# Designing a minibinder for a MazG domain

The target is a MazG nucleotide pyrophosphohydrolase domain-containing protein from Eubacteriales.

Target sequence: MRKELVITGKNTKKILEHYGEESQAFKTIEELAELQRAIARMDLDNIHEEIADVLIMISQLINFKGIDKDKITDLIEYKVNRQLKRIDASR

Starting binder sequence: DKKIKKKLRKKMKEVVKLNKKVAKKLKKMGHSKEADKLIEASEDNKKGFSKILDSEDVSETSSLLLFILEIIVSILNYIILKFLKKKKK

Here is the predicted structure of the unmutated complex.
């Protein structure tokens, strides 16, 4: 059984503390571009790597100044439940 | 099903436009590497998104892809607001 919070931990926070918010925001843009390209090319092997890279960056983003992690958690739950309902309705 | 496909098509166009907007701002700030990657992604998206809309079971794949694209748009907009539009006077 897989856990939802694979990389929320101290290690990605240490990375953020080392490079800073601005540097990691620009790096996040880069990784999002690579994920988009993997999707557009339907590159199943590369998409796993790009998803991992993006998740690592997101785990840093949630520690940016002014970000409310509890609100993000609530929104994730809401959006996932909404999507599951849409899937059920399409069946 | 038709609603999801329509939303997906709209979100795909939004992502292409947003990539170009962010890339323009990044170039003005001297961050050409990141800008170039977004421009490349935007060009790949134009070709690849059309194929995706034609080639898969729209109802199942479209919902997951729409979710992913919504996250990408949200993060890019956040970075614009926090880091790319702010000019300290």
């Amino acid at each position: 059984m897989r856990k939802e919070l694979v990389i929320t931990g101290k290690n990605t926070k240490k990375i953020l503390e080392h490079y800073g918010e601005e540097s990691q925001a620009f790096k996040t843009i880069e990784e999002l571009a690579e994920l988009q390209r993997a999707i557009a090319r339907m590159d199943l092997d590369n998409i796993h790597e790009e998803i991992a890279d993006v998740l690592i960056m997101i785990s840093q983003l949630i520690n940016f100044k002014g970000i409310d992690k509890d609100k993000i958690t609530d929104l994730i739950e809401y959006k996932v439940n909404r999507q599951l309902k849409r899937i059920d309705a399409s069946r | 099903d038709k609603k999801i496909k329509k939303k997906l098509r709209k979100k795909m166009k939004e992502v292409v436009k947003l990539n170009k907007k962010v890339a323009k701002k990044l170039k003005k700030m001297g961050h050409s590497k990141e800008a170039d990657k977004l421009i490349e992604a935007s060009e790949d998206n134009k070709k690849g998104f059309s194929k995706i809309l034609d080639s898969e079971d729209v109802s199942e794949t479209s919902s997951l892809l729409l979710f992913i694209l919504e996250i990408i748009v949200s993060i890019l907009n956040y970075i614009i607001l926090k880091f790319l539009k702010k000019k300290k006077k």

All structures and binding effects here are computed estimates that only experiments could confirm.

## Around target F26, I29 and F64

Round 1. What does D44L/L76F do to the starting binder? Its D44, on helix 2, forms salt bridges with target R37 and R41, while L76, on helix 3, rests against target I29 and L32.

Result: The variant comes out behind in the prediction, so the starting design remains the running best. L44 lies against target R37 but cannot pair with its charge, and F76 reaches the same partners as the leucine. The lost salt bridges are a plausible cost, though the bulkier ring may contribute.

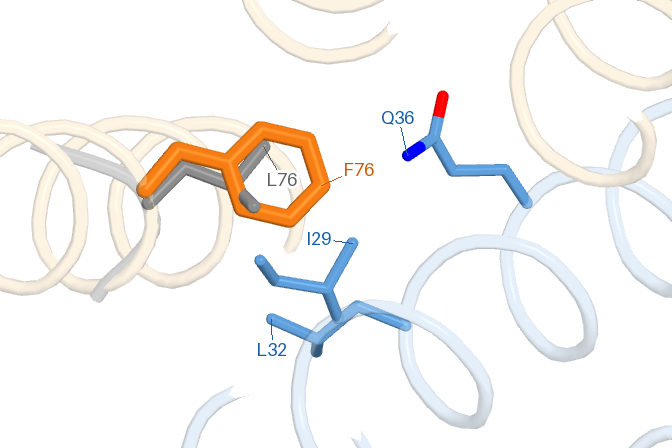
L76F beside target I29, L32 and Q36, with the old side chain gray, the new one orange and target residues blue. Here and below, any dashes link polar atoms that lie close in one sampled model; some don't hold up in repeat predictions, and the text doesn't count them.

Round 2. How does E34D/G48S/K51R/F83D fare? Binder E34 touches target F26 near the like-charged target E30, G48 grazes target A40, and K51 has no lasting partner. F83 nestles among target E21, E22, A25 and F64.

Result: The predicted effect is strongly negative, and no reliable bound structure emerges. F83D is a natural suspect, since it would replace a broad ring with a negative charge beside glutamates, but it is not tested alone.

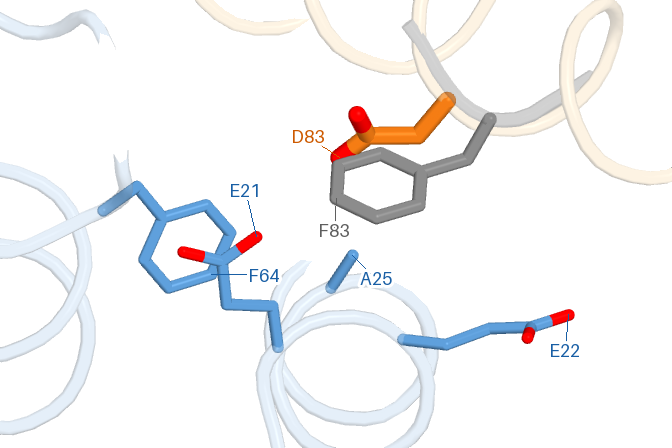
F83D, laid onto the earlier design's pose, with target E21, E22, A25 and F64.

Round 3. What follows from N19L/L26E/S55D/I72A? On binder helix 1, N19 hydrogen-bonds to target Q36 and L26 covers target F26 and I29. Loop residue S55 makes no consistent contact, and I72 leans on target Q36.

Result: Predicted affinity decreases sharply, leaving the binder's position uncertain. The set removes a hydrogen-bonding group, shortens a contacting side chain and brings charge to a nonpolar patch, any of which could matter.

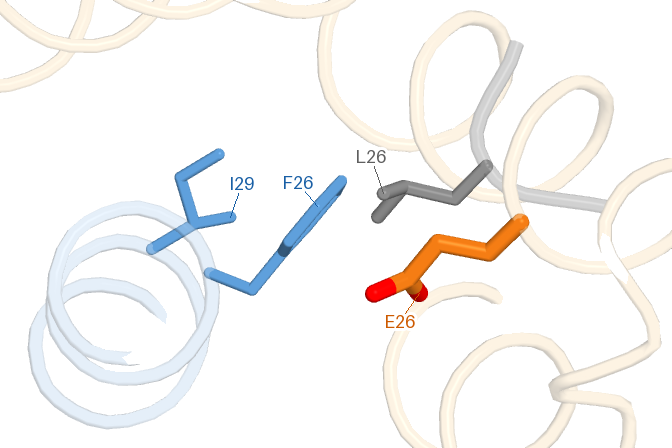
L26E with target F26 and I29.

Round 4. Where does V15H/G48V/S63N/F83Y leave the design? Binder V15 and G48 only brush target Q36 and A40, respectively. S63 hydrogen-bonds to target Q83, and F83 occupies its site beside target F64.

Result: It comes out far behind in the prediction, without a dependable pose. Every replacement is larger than the original, so crowding is possible, but there is no trustworthy structure in which to locate it.

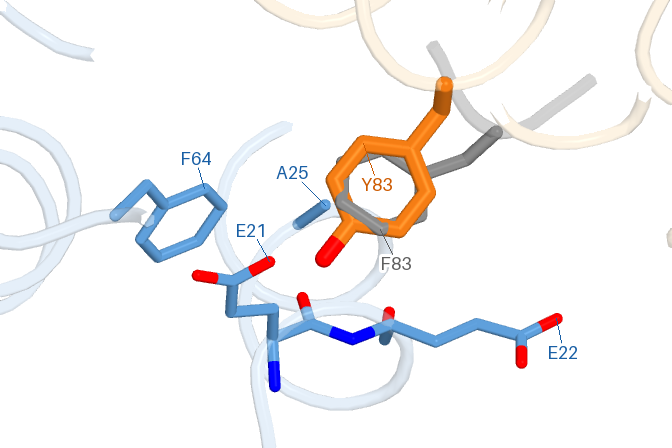
F83Y with target E21, E22, A25 and F64.

## Along target L32 to I39

Round 5. What is the effect of E60M/I68Y, both on binder helix 3? E60 forms a salt bridge with target R91, and I68 just reaches target L35 and I39.

Result: The pair is predicted to be very harmful. Y68 sits more fully against target L35 and I39, while M60 finds no regular partner. The lost charge pair may outweigh the added contact, or the tyrosine may fit poorly despite touching more.

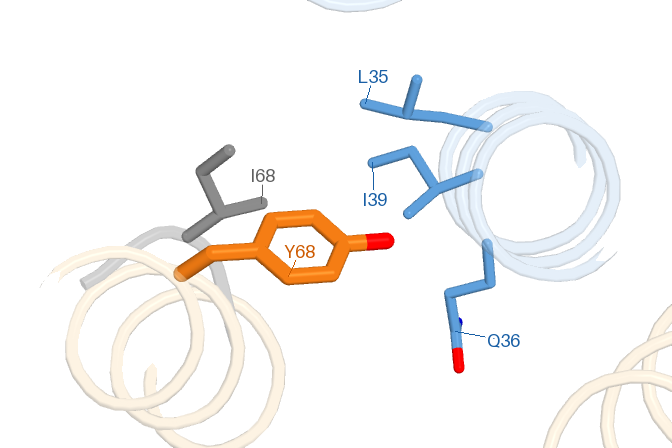
I68Y with target L35, Q36 and I39.

Round 6. How does the binder respond to L38I/A41S/F49L/I68K? Its L38 contacts target I29 and A33, and A41 contacts target A33 and R37. F49 skims target I39, and I68 skims target L35 and I39.

Result: Predicted affinity drops steeply, and the complex cannot be modelled with confidence. Lysine at 68 would put charge beside nonpolar residues, and isoleucine and serine favor helices less than the leucine and alanine they replace. These possibilities cannot be separated.

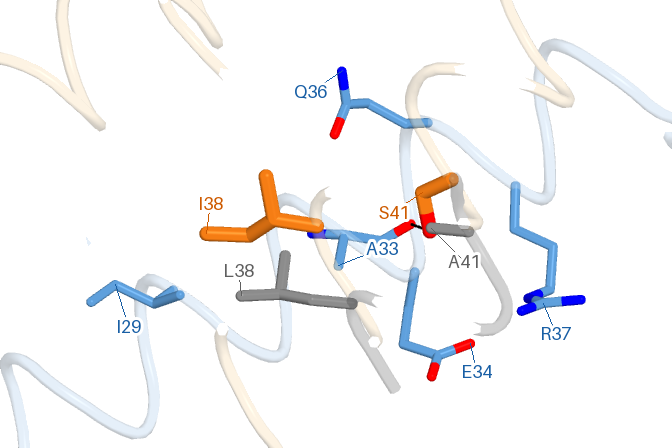
A41S and L38I with target I29, A33, E34, Q36 and R37.

Round 7. What happens with V15I/M29I/L65F/L76A? Binder V15 lightly touches target Q36, as M29 does target E22 and F26. L65 rests on target I39, and L76 on target I29 and L32.

Result: The prediction puts this variant far behind, with no credible binding arrangement. Alanine at 76 could leave a hollow in the interface. Together with round 1, this suggests leucine is a suitable size there, although both variants carry other mutations.

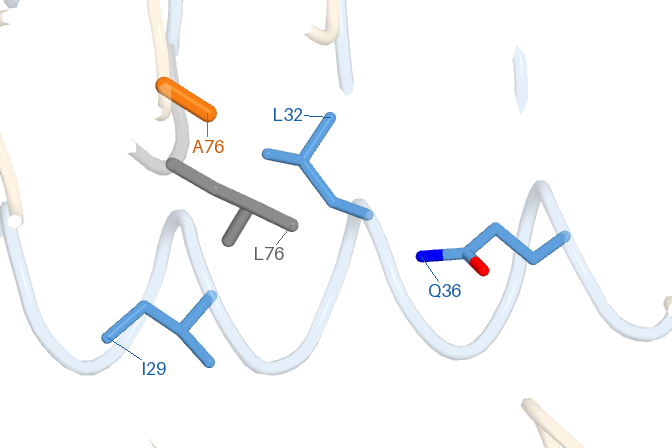
L76A, laid onto the earlier design's pose, with target I29, L32 and Q36.

## The charged edges and the patch at target F26

Round 8. What comes of N19S/L26I/E40L/L84M? Binder N19 hydrogen-bonds to target Q36, and E40 pairs with target R37. L26 and L84 both meet target F26, with L26 also reaching target I29.

Result: The predicted effect is negative. S19 keeps the hydrogen bond and I26 keeps the same partners, but L40 only grazes target R37, and M84 only grazes target F26 and I29. Elsewhere, binder I68 takes over from L65 against target I39. Looser coverage of target F26 may be part of the cost.

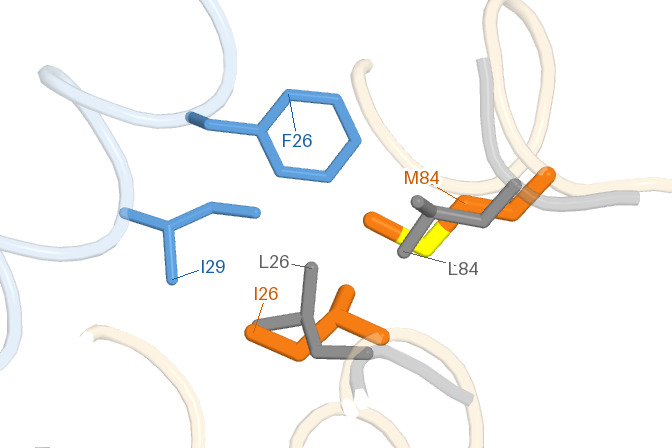
L26I and L84M with target F26 and I29.

Round 9. How does E34K/K37R/D44P/F83Y compare? Binder E34 touches target F26 near target E30, K37 forms salt bridges with target E30 and E34, and D44 with target R37 and R41. F83 sits between target E21, E22, A25 and F64.

Result: Predicted affinity decreases. K34 gains a salt bridge to target E30, and Y83 adds a hydrogen bond to target E21 while keeping the ring's contacts. However, binder R37 and P44 both disengage, and E40 loses its salt bridge. These losses probably outweigh the gains, and proline may also distort helix 2.

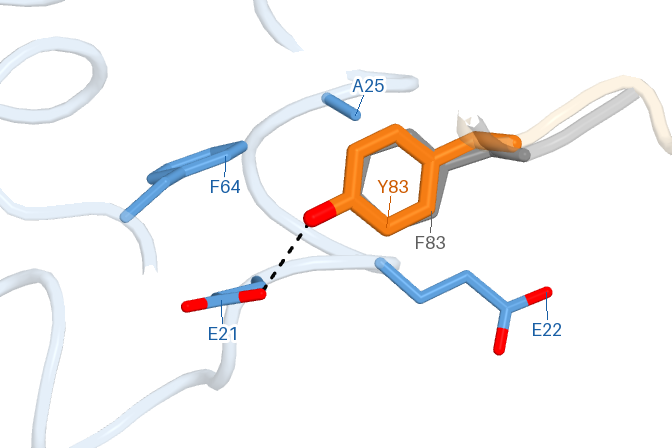
F83Y with target E21, E22, A25 and F64.

Round 10. What does E40L/K82R bring? Binder E40 has a salt bridge to target R37, while K82, on helix 3, makes only glancing contact with target K65.

Result: The variant comes out ahead in the prediction and becomes the running best, carrying both mutations forward. L40 lies along target R37. R82 forms a salt bridge with target E21 and a hydrogen bond to the backbone of target K65, plausibly because arginine's broad tip can donate in several directions. Since E40L also appeared in the losing set of round 8, R82 is the more tempting explanation, but neither is isolated.

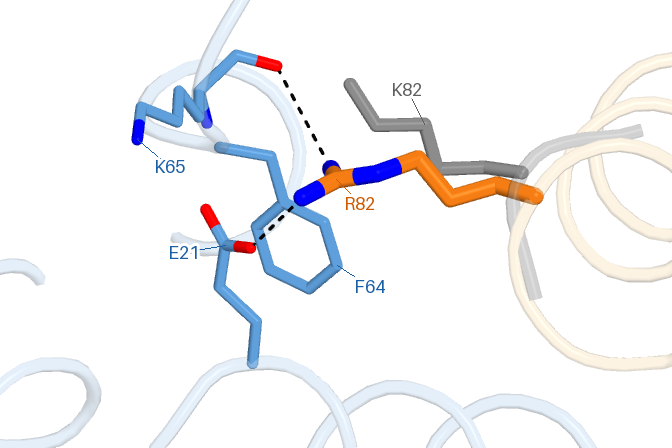
K82R with target E21, F64 and K65.

Round 11. What changes with H31R/S63K? Binder H31, in the loop after helix 1, rests against target F26. S63 has no persistent contact in the running best.

Result: Predicted affinity falls substantially. R31 only brushes target E22 and F26, and K63 finds no partner. Binder N45 and I52 gain contacts, but N19 loses its hydrogen bond, K33 its salt bridge to target E30, and L26 its contact with target I29. This suggests a less favorable seating of the whole binder, with no obvious single cause.

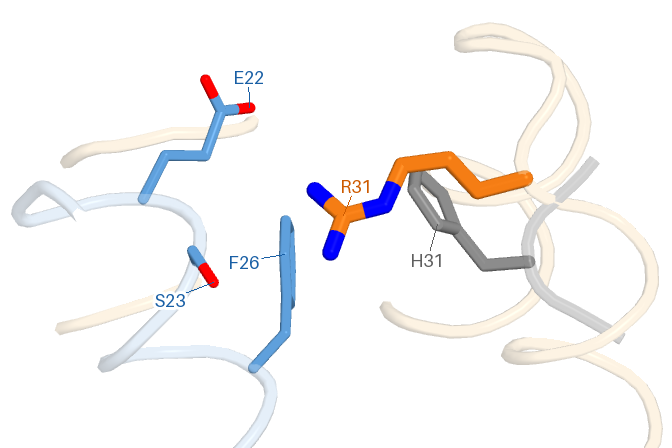
H31R with target E22, S23 and F26.

Round 12. How does V15F/K37R/N45Q/I52K turn out? Binder K37 lies against target E30 and pairs with target E34. N45 hydrogen-bonds to target Q36, which V15 grazes, and I52 lightly meets target I39 and M42.

Result: The set is predicted to be severely harmful and yields no reliable pose. Lysine at 52 would bring charge to a nonpolar surface. Arginine at 37 lost contact in round 9, so keeping the charge may not be enough there, though neither mutation can be singled out.

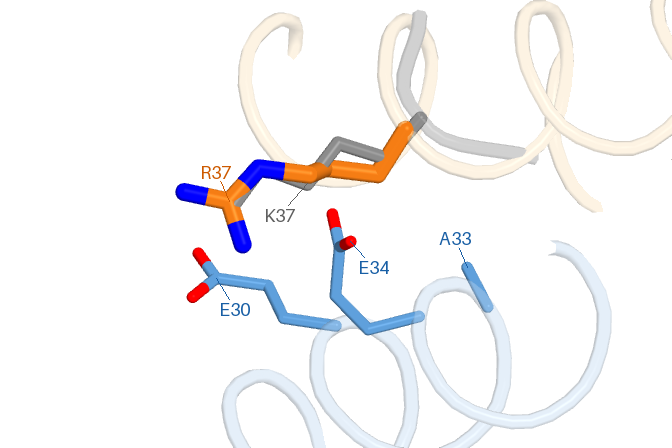
K37R with target E30, A33 and E34.

Round 13. What about H31R/Y78F? Binder H31 touches target F26, and Y78, on helix 3, spans target L61, F64 and I67.

Result: The predicted effect is large and negative. R31 makes only faint contact with target F26, and F78 keeps target F64 and I67 but loses L61. Binder N19, L26 and K33 give up the same interactions as in round 11. That makes the shared H31R a suspect in this background, although losing the tyrosine hydroxyl could also matter.

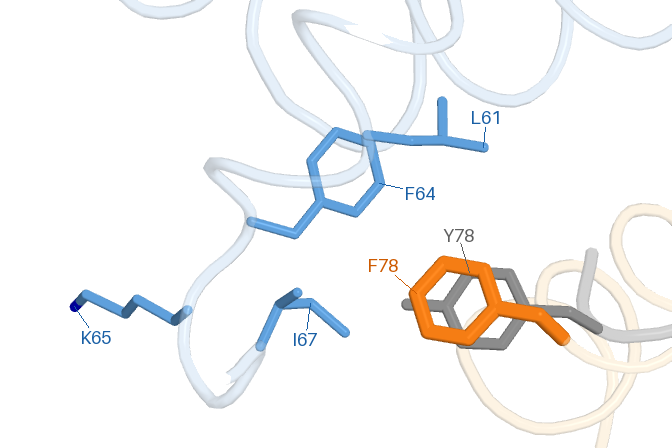
Y78F with target L61, F64, K65 and I67.

## Binder helix 2 and the stretch from target Q36 to L44

Round 14. What does M29A/H31R/N45W/D57L do? Binder M29 skims target F26, H31 rests against it, and N45 hydrogen-bonds to target Q36. D57, on helix 3, has no regular partner.

Result: Predicted affinity increases, and all four mutations enter the running best. W45 retains a hydrogen bond to target Q36 while spreading over target Q36, I39 and A40, and L57 reaches target L44. The added nonpolar coverage probably helps, with tryptophan supplying both a broad ring and a donor. A29 leaves the interface, and R31 now sits against target F26. H31R is therefore tolerated in this combination, perhaps because the smaller A29 makes room.

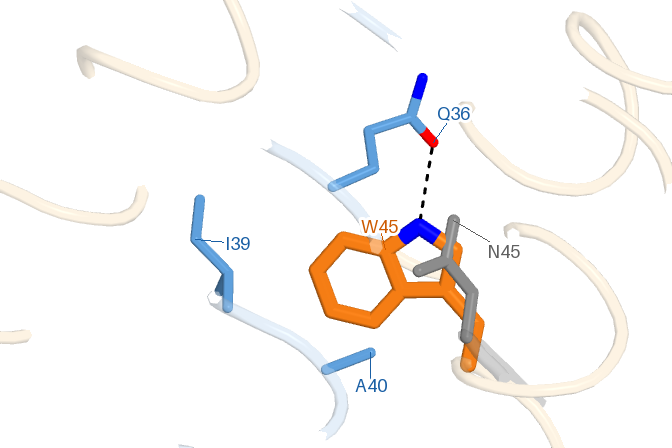
N45W with target Q36, I39 and A40.

Round 15. What is the outcome of L26M/W45H/S55M/R82F? Binder L26 covers target F26 and I29, W45 spans target Q36, I39 and A40, and S55 touches target M42. R82 links target E21 and the backbone of target K65.

Result: This variant comes out well behind in the prediction. M26 and M55 keep the old partners, but H45 retains only contact with target Q36, without the hydrogen bond, and F82 disengages. Binder L57 and L65 also lose contacts. The smaller ring at 45 and the missing donors at 82 likely share the cost.

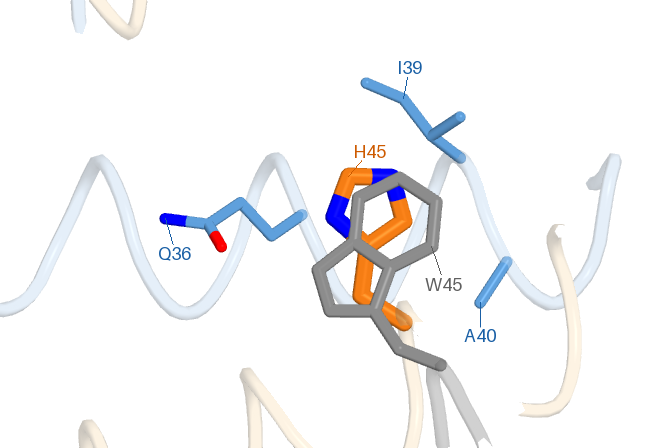
W45H with target Q36, I39 and A40.

Round 16. How does N19Q/L26V/A41G/D44E perform? Binder N19 hydrogen-bonds to target Q36, A41 sits against that same residue, L26 covers target F26 and I29, and D44 pairs with target R37 and R41.

Result: The predicted effect is heavily negative, and no convincing complex forms in the model. Each swap looks mild, yet longer polar side chains may misplace their tips, valine has less reach than leucine, and glycine tends to loosen a helix. The cause remains unresolved.

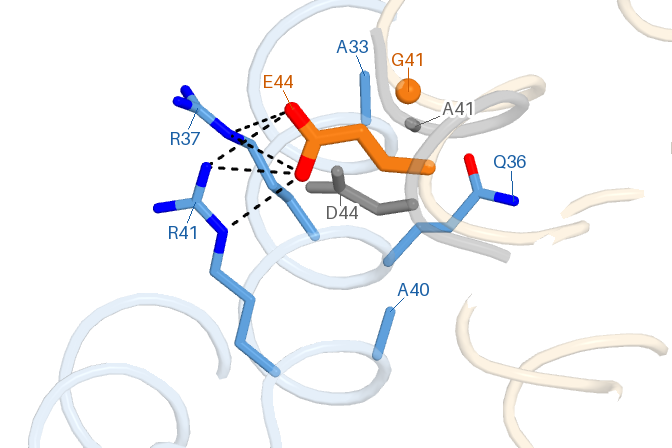
D44E and A41G with target A33, Q36, R37, A40 and R41.

Round 17. Where does E34A/W45L/S62L/F83Y land? Binder E34 touches target F26 and E30, W45 hydrogen-bonds to target Q36 and covers target I39 and A40, and S62 has no stable partner. F83 fills its site by target E21 and F64.

Result: Predicted affinity decreases, so the running best stands. A34 makes only slight contacts, L62 finds no partner, and L45 keeps only target A40. Y83 again hydrogen-bonds to target E21, and binder R31 gains a salt bridge to target E22. As in round 15, reduced coverage at 45 is a plausible cost.

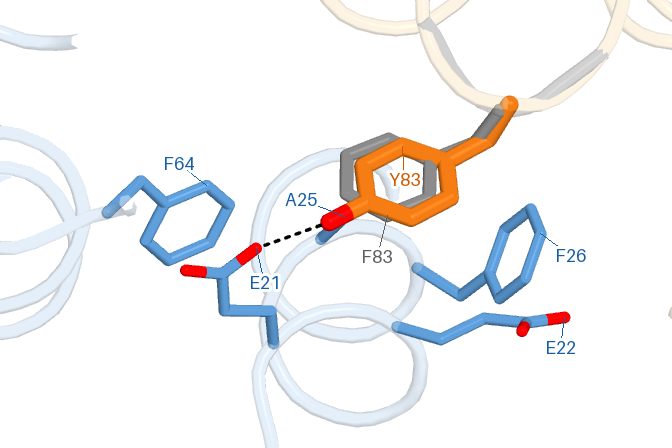
F83Y with target E21, E22, A25, F26 and F64.

## The whole interface

The overall best is the round 14 design, carrying M29A/H31R/E40L/N45W/D57L/K82R. It comes out far ahead of the start in the prediction, with a confidently modelled interface.

Final binder sequence: DKKIKKKLRKKMKEVVKLNKKVAKKLKKAGRSKEADKLILASEDWKKGFSKILDSELVSETSSLLLFILEIIVSILNYIILRFLKKKKK

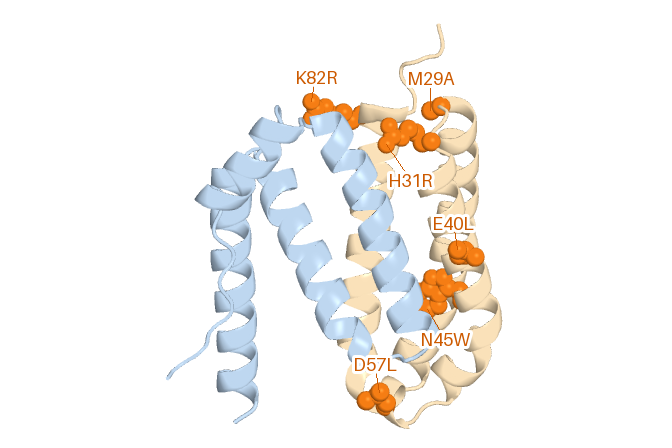
The final complex, with the target pale blue, the binder pale orange and side chains that differ from the start as orange spheres.

Because mutations always came in groups, preferences at single positions are inferences. The predictions favor a core of medium-sized nonpolar side chains: binder L26, L38, I75, L76, I79 and L84 against the surface formed by target A25, F26, I29, L32 and A33. Binder Y78 and F83 supply aromatic rings around target F64. Farther along, the favored design uses a large ring with a donor, W45, over target Q36, I39 and A40, and a nonpolar L57 against target L44.

Around that core, the predictions favor well-placed polar groups: binder N19 at target Q36, K33 and K37 at target E30 and E34, D44 at target R37 and R41, and R82 between target E21 and the K65 backbone. They argue against charging or shrinking the core, putting proline or glycine in place of helix 2 contacts, and trading away W45 or R82. Even similar side chains may not be interchangeable, and an extra hydrogen bond, such as the one from Y83, does not by itself ensure higher predicted affinity.